# Editing a nanobody against an HPr family phosphocarrier protein

The target is an HPr family phosphocarrier protein from an Oscillospiraceae bacterium.

Target sequence: MICNNKYLYKIELVTAADVLEFVRIATKCGYPVTLVNGNRRLNAKSILGVSMARAAWDEMYVETDFNCYFEFEKFIR

Starting nanobody, numbered sequentially along its chain: QVQLVETGGGSVQAGDSLTLSCAASERLSDDYLVGWYRQVPGKEREPVAALFLDIGFPNYADSVEGRFTISRDNAKNTMYLRMSSLKPEDTAVYYCAAFDQSRRPRKIQYWGQGTQVTVSS

Modelled complex:
Amino acid sequence: MICNNKYLYKIELVTAADVLEFVRIATKCGYPVTLVNGNRRLNAKSILGVSMARAAWDEMYVETDFNCYFEFEKFIR
Amino acid sequence: QVQLVETGGGSVQAGDSLTLSCAASERLSDDYLVGWYRQVPGKEREPVAALFLDIGFPNYADSVEGRFTISRDNAKNTMYLRMSSLKPEDTAVYYCAAFDQSRRPRKIQYWGQGTQVTVSS
Repeated sequence: MICNNKYLYKIELVTAADVLEFVRIATKCGYPVTLVNGNRRLNAKSILGVSMARAAWDEMYVETDFNCYFEFEKFIR
Repeated sequence: QVQLVETGGGSVQAGDSLTLSCAASERLSDDYLVGWYRQVPGKEREPVAALFLDIGFPNYADSVEGRFTISRDNAKNTMYLRMSSLKPEDTAVYYCAAFDQSRRPRKIQYWGQGTQVTVSS
């Protein structure tokens, strides 16, 4: 679902290595990258934040102002 | 079934160091993410530090990076948070947590009861 003209893709991070790679990709983006779950939001460039979201959240979405499909394609479900 | 017990909290002055311990009632497999959260009354718990047990990778909140160190002693089933250069802003109840990362459909989380850390100016 696209909200407020933002791109939103459901992702899955299966392993600790997926977290590290996801954050690496997000950090190289020249734009903000946000992980969301309903009203919960955190900076996708934060290793701690993404680690904790993966551990605690039942599902995760990556949200951006630009279409980031190809950057995060390996995690999109 | 896993119980986590925090110890090592107390009152210190700004600039001091303190080490928190988290003893687990049984050995945690490498499938766990373990970590420390903190909570100031009236605010949500915030993550402070975490350690992926399978790869031994620590990670930290920006506000504590360079000052805090998370570690584990497998022989004692104990995780530690070494806090240095403490600031009044670090005053909070600190909780140890363990998250079973091997979950197929269910996520299992264990939490300690917390230990108070107070840092005076």

All structures here are computational predictions, and every outcome is a computed assessment of the interface, not a measurement.

## Variant 1: F52T/N59F/Q109Y

In the binder's CDR2, F52 rests against target A16, V19 and S51, and N59 against target I47 and L48. Q109 in CDR3 grazes target A56. What does F52T/N59F/Q109Y do?

Result: It scores far below the starting design, which remains the baseline. No reliable pose emerges. Shrinking one contact residue while enlarging another may spoil CDR2's fit, but the edits cannot be judged separately.

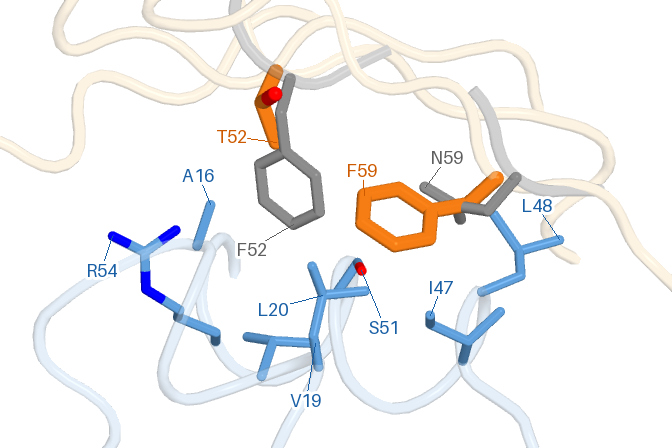
N59F and F52T near target A16, V19, I47, L48 and S51, with old side chains gray, new ones orange and target residues blue. Here and below, any dashes link polar atoms that lie close in one sampled model; some don't hold up in repeat predictions, and the text doesn't count them.

## Variant 2: L33F/D54S/F99E

Binder L33 in CDR1 meets target S51 and M52, D54 in CDR2 brushes target A16, and F99 in CDR3 covers target A55. How does L33F/D54S/F99E compare?

Result: It underperforms by a wide margin in silico, and its placement is uncertain. A carboxylate facing the methyl group of target A55 is a plausible cost, as is extra bulk at binder position 33.

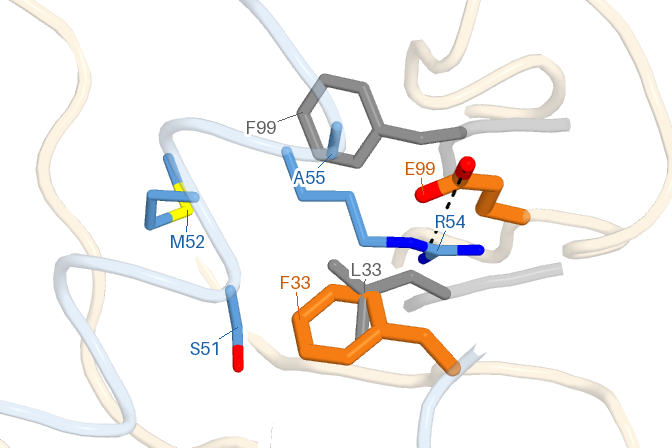
L33F and F99E beside target S51, M52, R54 and A55.

## Variant 3: L33R/F99L

Binder L33 and F99 together span target S51, M52 and A55. What if L33R/F99L gives the first a positive charge and the second a smaller nonpolar side chain?

Result: The variant falls far below the baseline, with no dependable docking. Arginine may suit this largely nonpolar patch poorly, and leucine may cover less of it than the ring does.

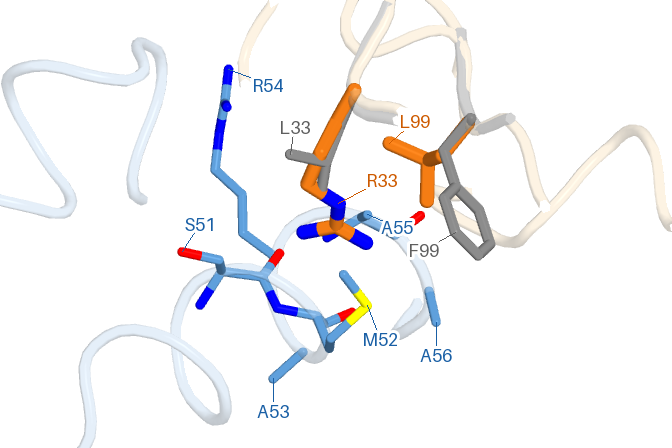
L33R/F99L laid onto the earlier design's pose, near target S51, M52 and A55.

## Variant 4: F52A/F99K

Binder F52 lies against target A16, V19 and S51, and binder F99 against target A55. How does the design respond when F52A/F99K replaces both rings?

Result: It again scores far below the baseline. The model cannot place it confidently, so lost nonpolar contact at both sites is only a likely explanation.

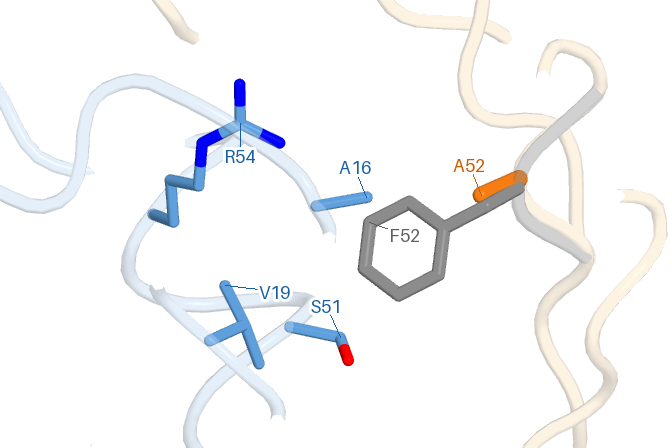
F52A laid onto the earlier design's pose, near target A16, V19, S51 and R54.

## Variant 5: F52E/D54E/I108K

Binder F52 contacts target A16, V19 and S51, while D54 only skims target A16. I108 in CDR3 has no consistent partner. What comes of F52E/D54E/I108K?

Result: This variant outperforms the baseline in silico and replaces it. Binder E52 keeps the contact with target A16 and forms a salt bridge to target R54. Binder E54 still only skims the target, and K108 makes no stable contact. The charge pairing, which neither threonine nor alanine could offer, is the likeliest benefit, though it is not isolated.

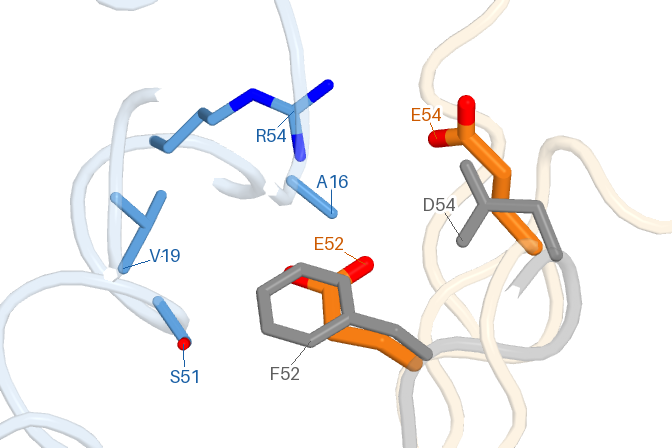
F52E and D54E near target A16, V19, S51 and R54.

## Variant 6: L33P/F57W

Binder L33 now touches target S51, M52 and A55, and F57 in CDR2 touches target L20. Where does L33P/F57W land?

Result: It scores below the baseline. Binder P33 retains only target A55, and the tryptophan finds no steady partner. Binder E52 and Q109 gain hydrogen bonds to target S51 and the A56 backbone, respectively, but E52 leaves target A16 and binder Q101 loses its bond to target R54. Thinner nonpolar contact probably outweighs the gains.

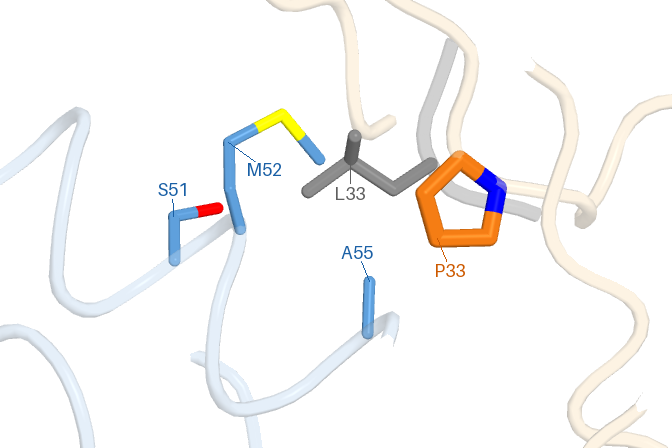
L33P beside target S51, M52 and A55.

## Variant 7: F99L/R104G

In CDR3, binder F99 sits against target A55 and A56, and R104 forms a salt bridge with target E12. What is the effect of F99L/R104G?

Result: The pair underperforms in silico and yields no trustworthy pose. Glycine cannot make the salt bridge and may loosen the loop, while leucine offers less surface. Either could contribute.

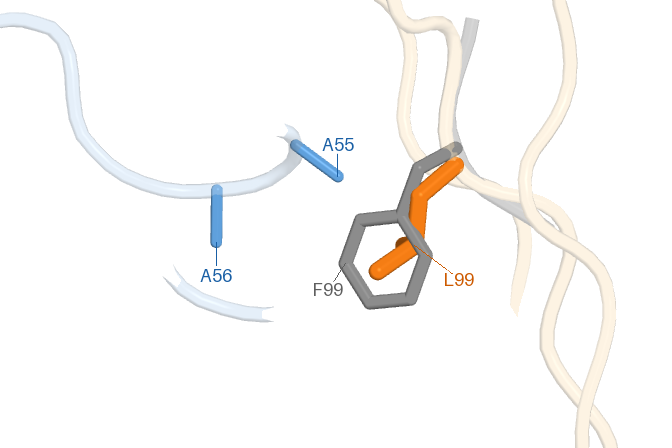
F99L beside target A55 and A56.

## Variant 8: L33P/F57W/F99K

Binder L33 contacts target S51, M52 and A55, F57 contacts target L20, and F99 contacts target A55 and A56. How does L33P/F57W/F99K fare?

Result: It scores far below the baseline, and its position on the target is unresolved. Changing a nonpolar contact in every CDR may leave this baseline too little to anchor it.

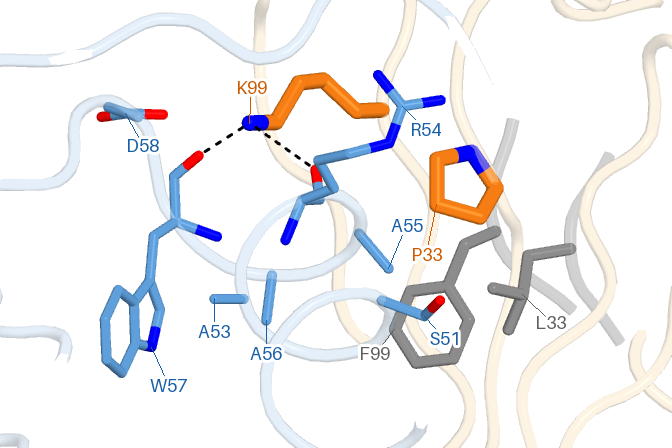
L33P and F99K near target S51, R54, A55, A56 and W57.

## Variant 9: V34I/G56D

Neither binder V34 in CDR1 nor G56 in CDR2 touches the target consistently. What follows from V34I/G56D?

Result: The variant scores above the baseline, and both edits are carried forward. Neither new side chain makes a steady target contact, but binder E52 gains a hydrogen bond to target S51. The effect may be indirect, through loop shape, and cannot be assigned to either edit.

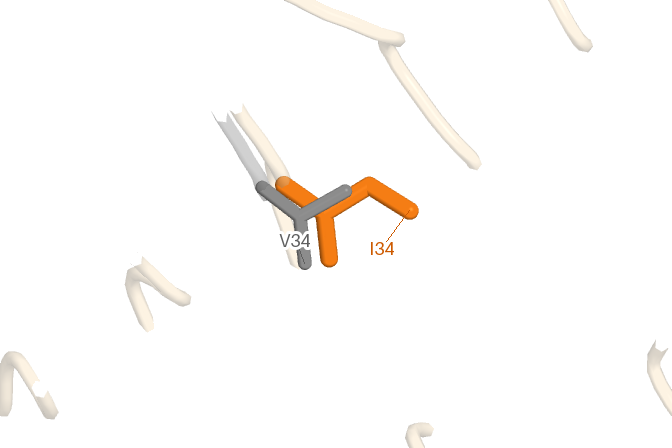
V34I, with no target residue close enough to be drawn.

## Variant 10: Q109P

Binder Q109 makes only glancing contact with target A56. What happens when Q109P puts a proline into CDR3?

Result: It outperforms the baseline in silico and is kept. Proline has no steady target contact, yet binder R104 and R106 gain hydrogen bonds to the backbone of target D58 and R54, respectively. Binder N59 takes over from E52 in bonding to target S51. Binder K107 loses its bond to the target R54 backbone, and framework P47 leaves target M52. By restricting the backbone, proline may hold CDR3 in a more suitable shape.

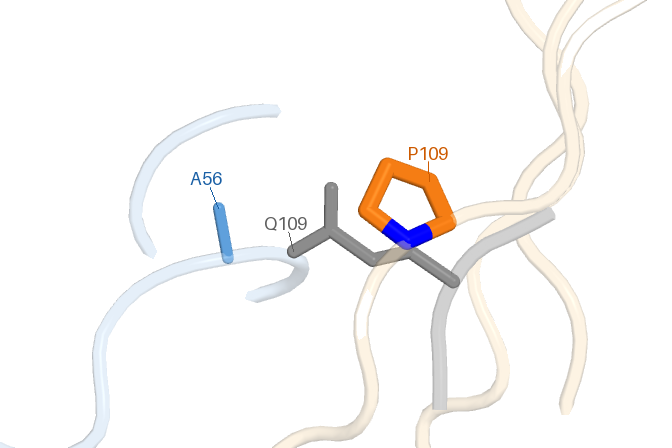
Q109P near target A56.

## Variant 11: L33P/F57W/F99K

With V34I/G56D/Q109P in place, binder L33 contacts target S51, M52 and A55, F57 contacts target L20 and I47, and F99 contacts target M52 and A55. How does L33P/F57W/F99K compare on this baseline?

Result: It scores about level, so the baseline stays. The pose shifts: binder P33 meets target S51, R54 and A55, the tryptophan keeps the old ring's partners, and K99 hydrogen-bonds to the backbone of target R54 and W57.

Binder D31 also bonds to target R54 through its own backbone, and framework Y37 and P47 reach target A56 and L42. In exchange, binder N59 and Q101 lose their hydrogen bonds and I55 leaves target L20. The contrast with variant 8 shows how much the surrounding sequence matters.

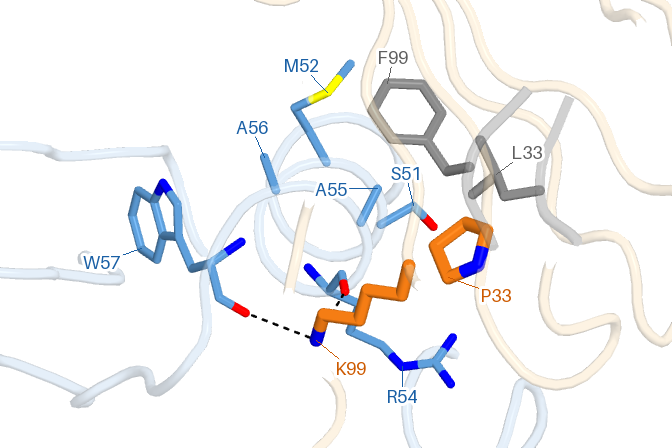
L33P and F99K near target S51, M52, R54, A55 and W57.

## Variant 12: F99K

Binder F99 lies against target M52 and A55. What does F99K do alone?

Result: It underperforms sharply in silico. Lysine keeps target A55 but loses M52, and the backbone bonds of variant 11 are absent. Binder E52 replaces N59 as the partner of target S51. The likely cost is a charge at a nonpolar site with nothing to satisfy it.

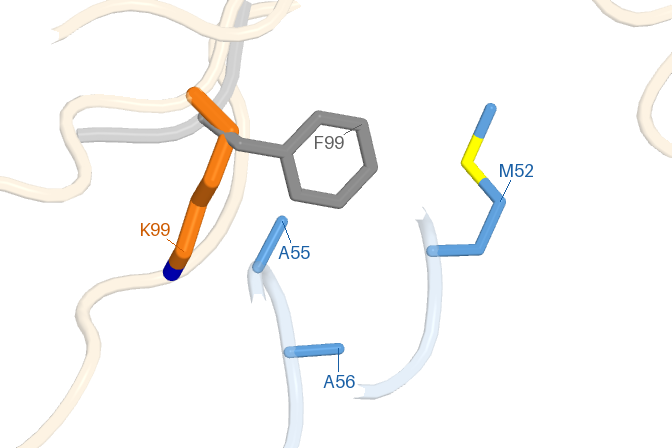
F99K beside target M52, A55 and A56.

## Variant 13: F57W/F99K

Binder F57 touches target L20 and I47, while F99 touches target M52 and A55. How do they fare as F57W/F99K?

Result: The variant scores far below the baseline. Tryptophan retains only target L20, lysine only target A55, and binder L33 loses target S51. There are compensations: binder E54 forms a salt bridge with target R54, binder R106 no longer sits close to that like charge, and framework P47 regains target M52. These apparently cannot offset a lysine still lacking hydrogen-bond partners on the target.

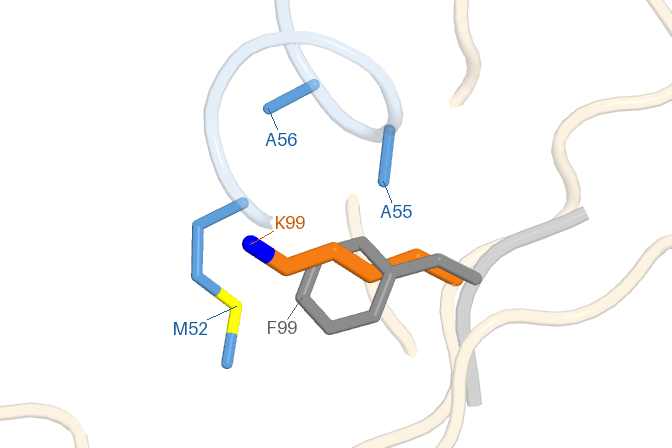
F99K near target M52, A55 and A56.

## Variant 14: F57W

Binder F57 rests on the nonpolar side chains of target L20 and I47. What does the larger ring of F57W do by itself?

Result: It scores below the baseline. Tryptophan keeps both partners and adds target V19, but binder I55 loses target L20, and binder E54 loses its contact with target A16, including a hydrogen bond to that residue's backbone. In this pose, the extra bulk seems to displace its CDR2 neighbours.

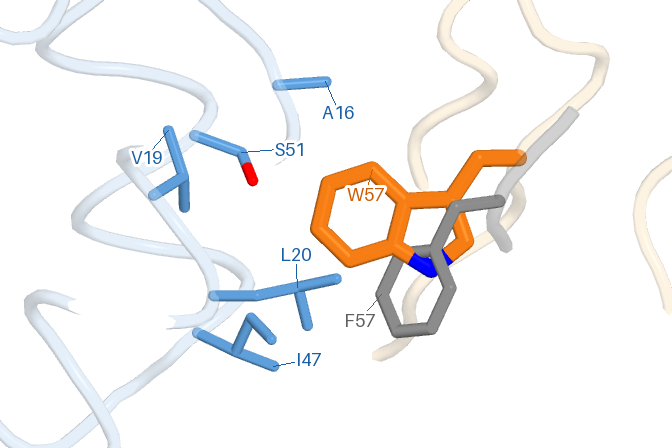
F57W among target A16, V19, L20, I47 and S51.

## Variant 15: L33P

Binder L33 reaches target S51, M52 and A55. What is the outcome of L33P alone?

Result: It underperforms heavily in silico. Proline keeps target M52 and A55 but loses S51. Binder N59, Q101 and R104 lose their hydrogen bonds to target S51, R54 and D58, respectively, although binder E52 gains one to target S51. Without an accompanying edit, the short, rigid residue seems to unsettle the neighbouring loops.

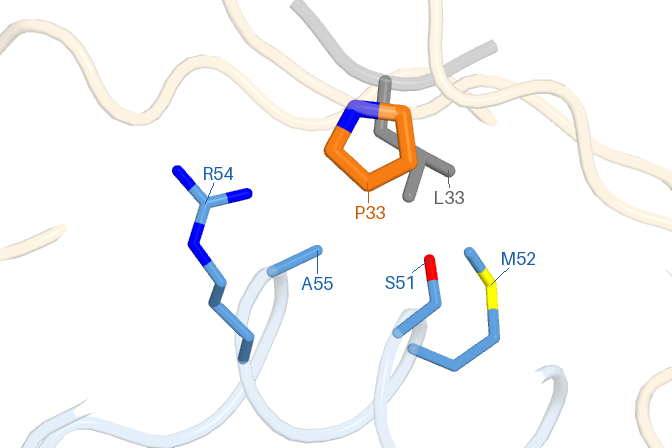
L33P near target S51, M52, R54 and A55.

## Variant 16: L33P/F99K

Binder L33 and F99 share target M52 and A55, and L33 also touches target S51. What happens when L33P/F99K changes them together?

Result: The pair scores on a par with the baseline, which is retained. The pose shifts much as in variant 11, with binder P33 against target S51, R54 and A55, and K99 bonded to the backbone of target R54 and W57. The same trade recurs, as binder D31 gains its bond while N59 and Q101 lose theirs.

Two edits that are each very costly thus offset one another, without needing F57W. Proline may allow a placement in which the lysine's amino group can reach backbone carbonyls.

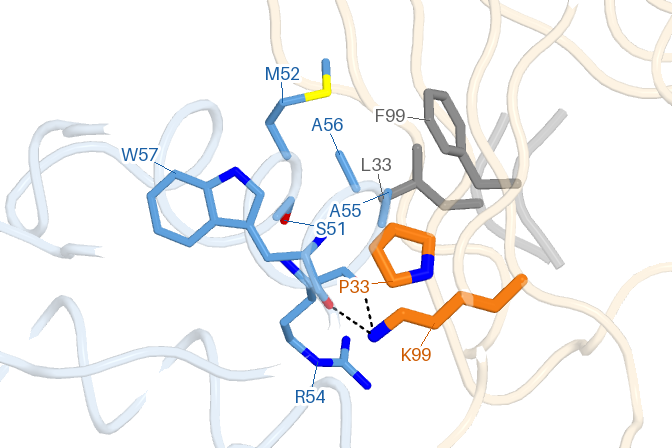
L33P and F99K beside target S51, M52, R54, A55 and W57.

## Variant 17: A50V

Binder A50 in CDR2 lightly brushes target L48 and M52. How does the bulkier A50V compare?

Result: It scores about the same and is not adopted. Valine settles against target L48, framework P47 regains target M52, and binder E54 forms a salt bridge with target R54. Meanwhile binder L33 loses target S51 and R106 loses target A56, so gains and losses appear to cancel.

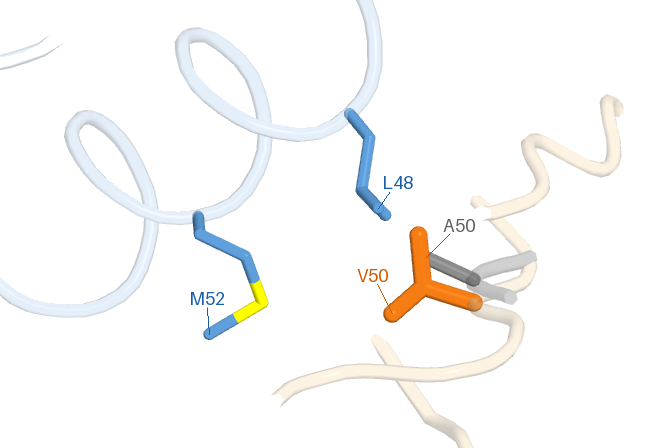
A50V near target L48 and M52.

## Variant 18: N59W/Q101D

Binder N59 lies against target I47 and L48 and hydrogen-bonds to target S51. Q101 in CDR3 bonds to target R54 and touches target A55. What does N59W/Q101D do?

Result: It scores far below the baseline, with no convincing pose. Tryptophan may be too large for the site, as phenylalanine may be in variant 1. Aspartate could pair with arginine but has less reach than glutamine. Neither edit is tested alone.

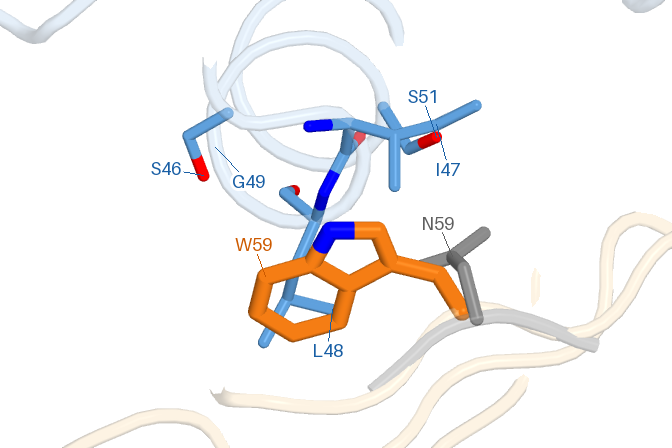
N59W laid onto the earlier design's pose, near target I47, L48 and S51.

## The final design

The best design is variant 10, which carries V34I/F52E/D54E/G56D/I108K/Q109P. It far outperforms the start in silico, although its predicted interface is only moderately confident.

Final sequence: QVQLVETGGGSVQAGDSLTLSCAASERLSDDYLIGWYRQVPGKEREPVAALELEIDFPNYADSVEGRFTISRDNAKNTMYLRMSSLKPEDTAVYYCAAFDQSRRPRKKPYWGQGTQVTVSS

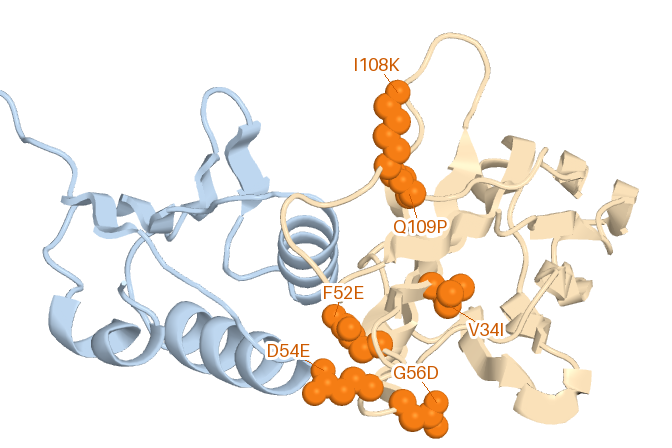
The whole final complex, with the target pale blue, the binder pale orange and side chains that differ from the start as orange spheres.

## What this target wants from a binder

The predictions favor nonpolar cover for the target's helical surface. Binder L33 and F99 cover target M52 and A55, with framework Y37 also on M52. Binder I55 meets target A16 and L20, F57 meets target L20 and I47, and framework P47 meets target L48.

Around these contacts, they favor polar side chains with suitable reach. Target R54 takes a salt bridge from binder E52 and a hydrogen bond from binder Q101. Binder N59 bonds to target S51 and E54 to the target A16 backbone, while binder R104 and R106 engage the target backbone between R54 and D58. Proline at binder position 109 helps without a steady contact of its own, probably by shaping CDR3.

The predictions disfavor L33P or F99K alone, and together these at best break even. Tryptophan at binder position 57 brings no gain. Large aromatics at binder position 59 and leucine at 99 also look best avoided, though that evidence comes only from combined edits.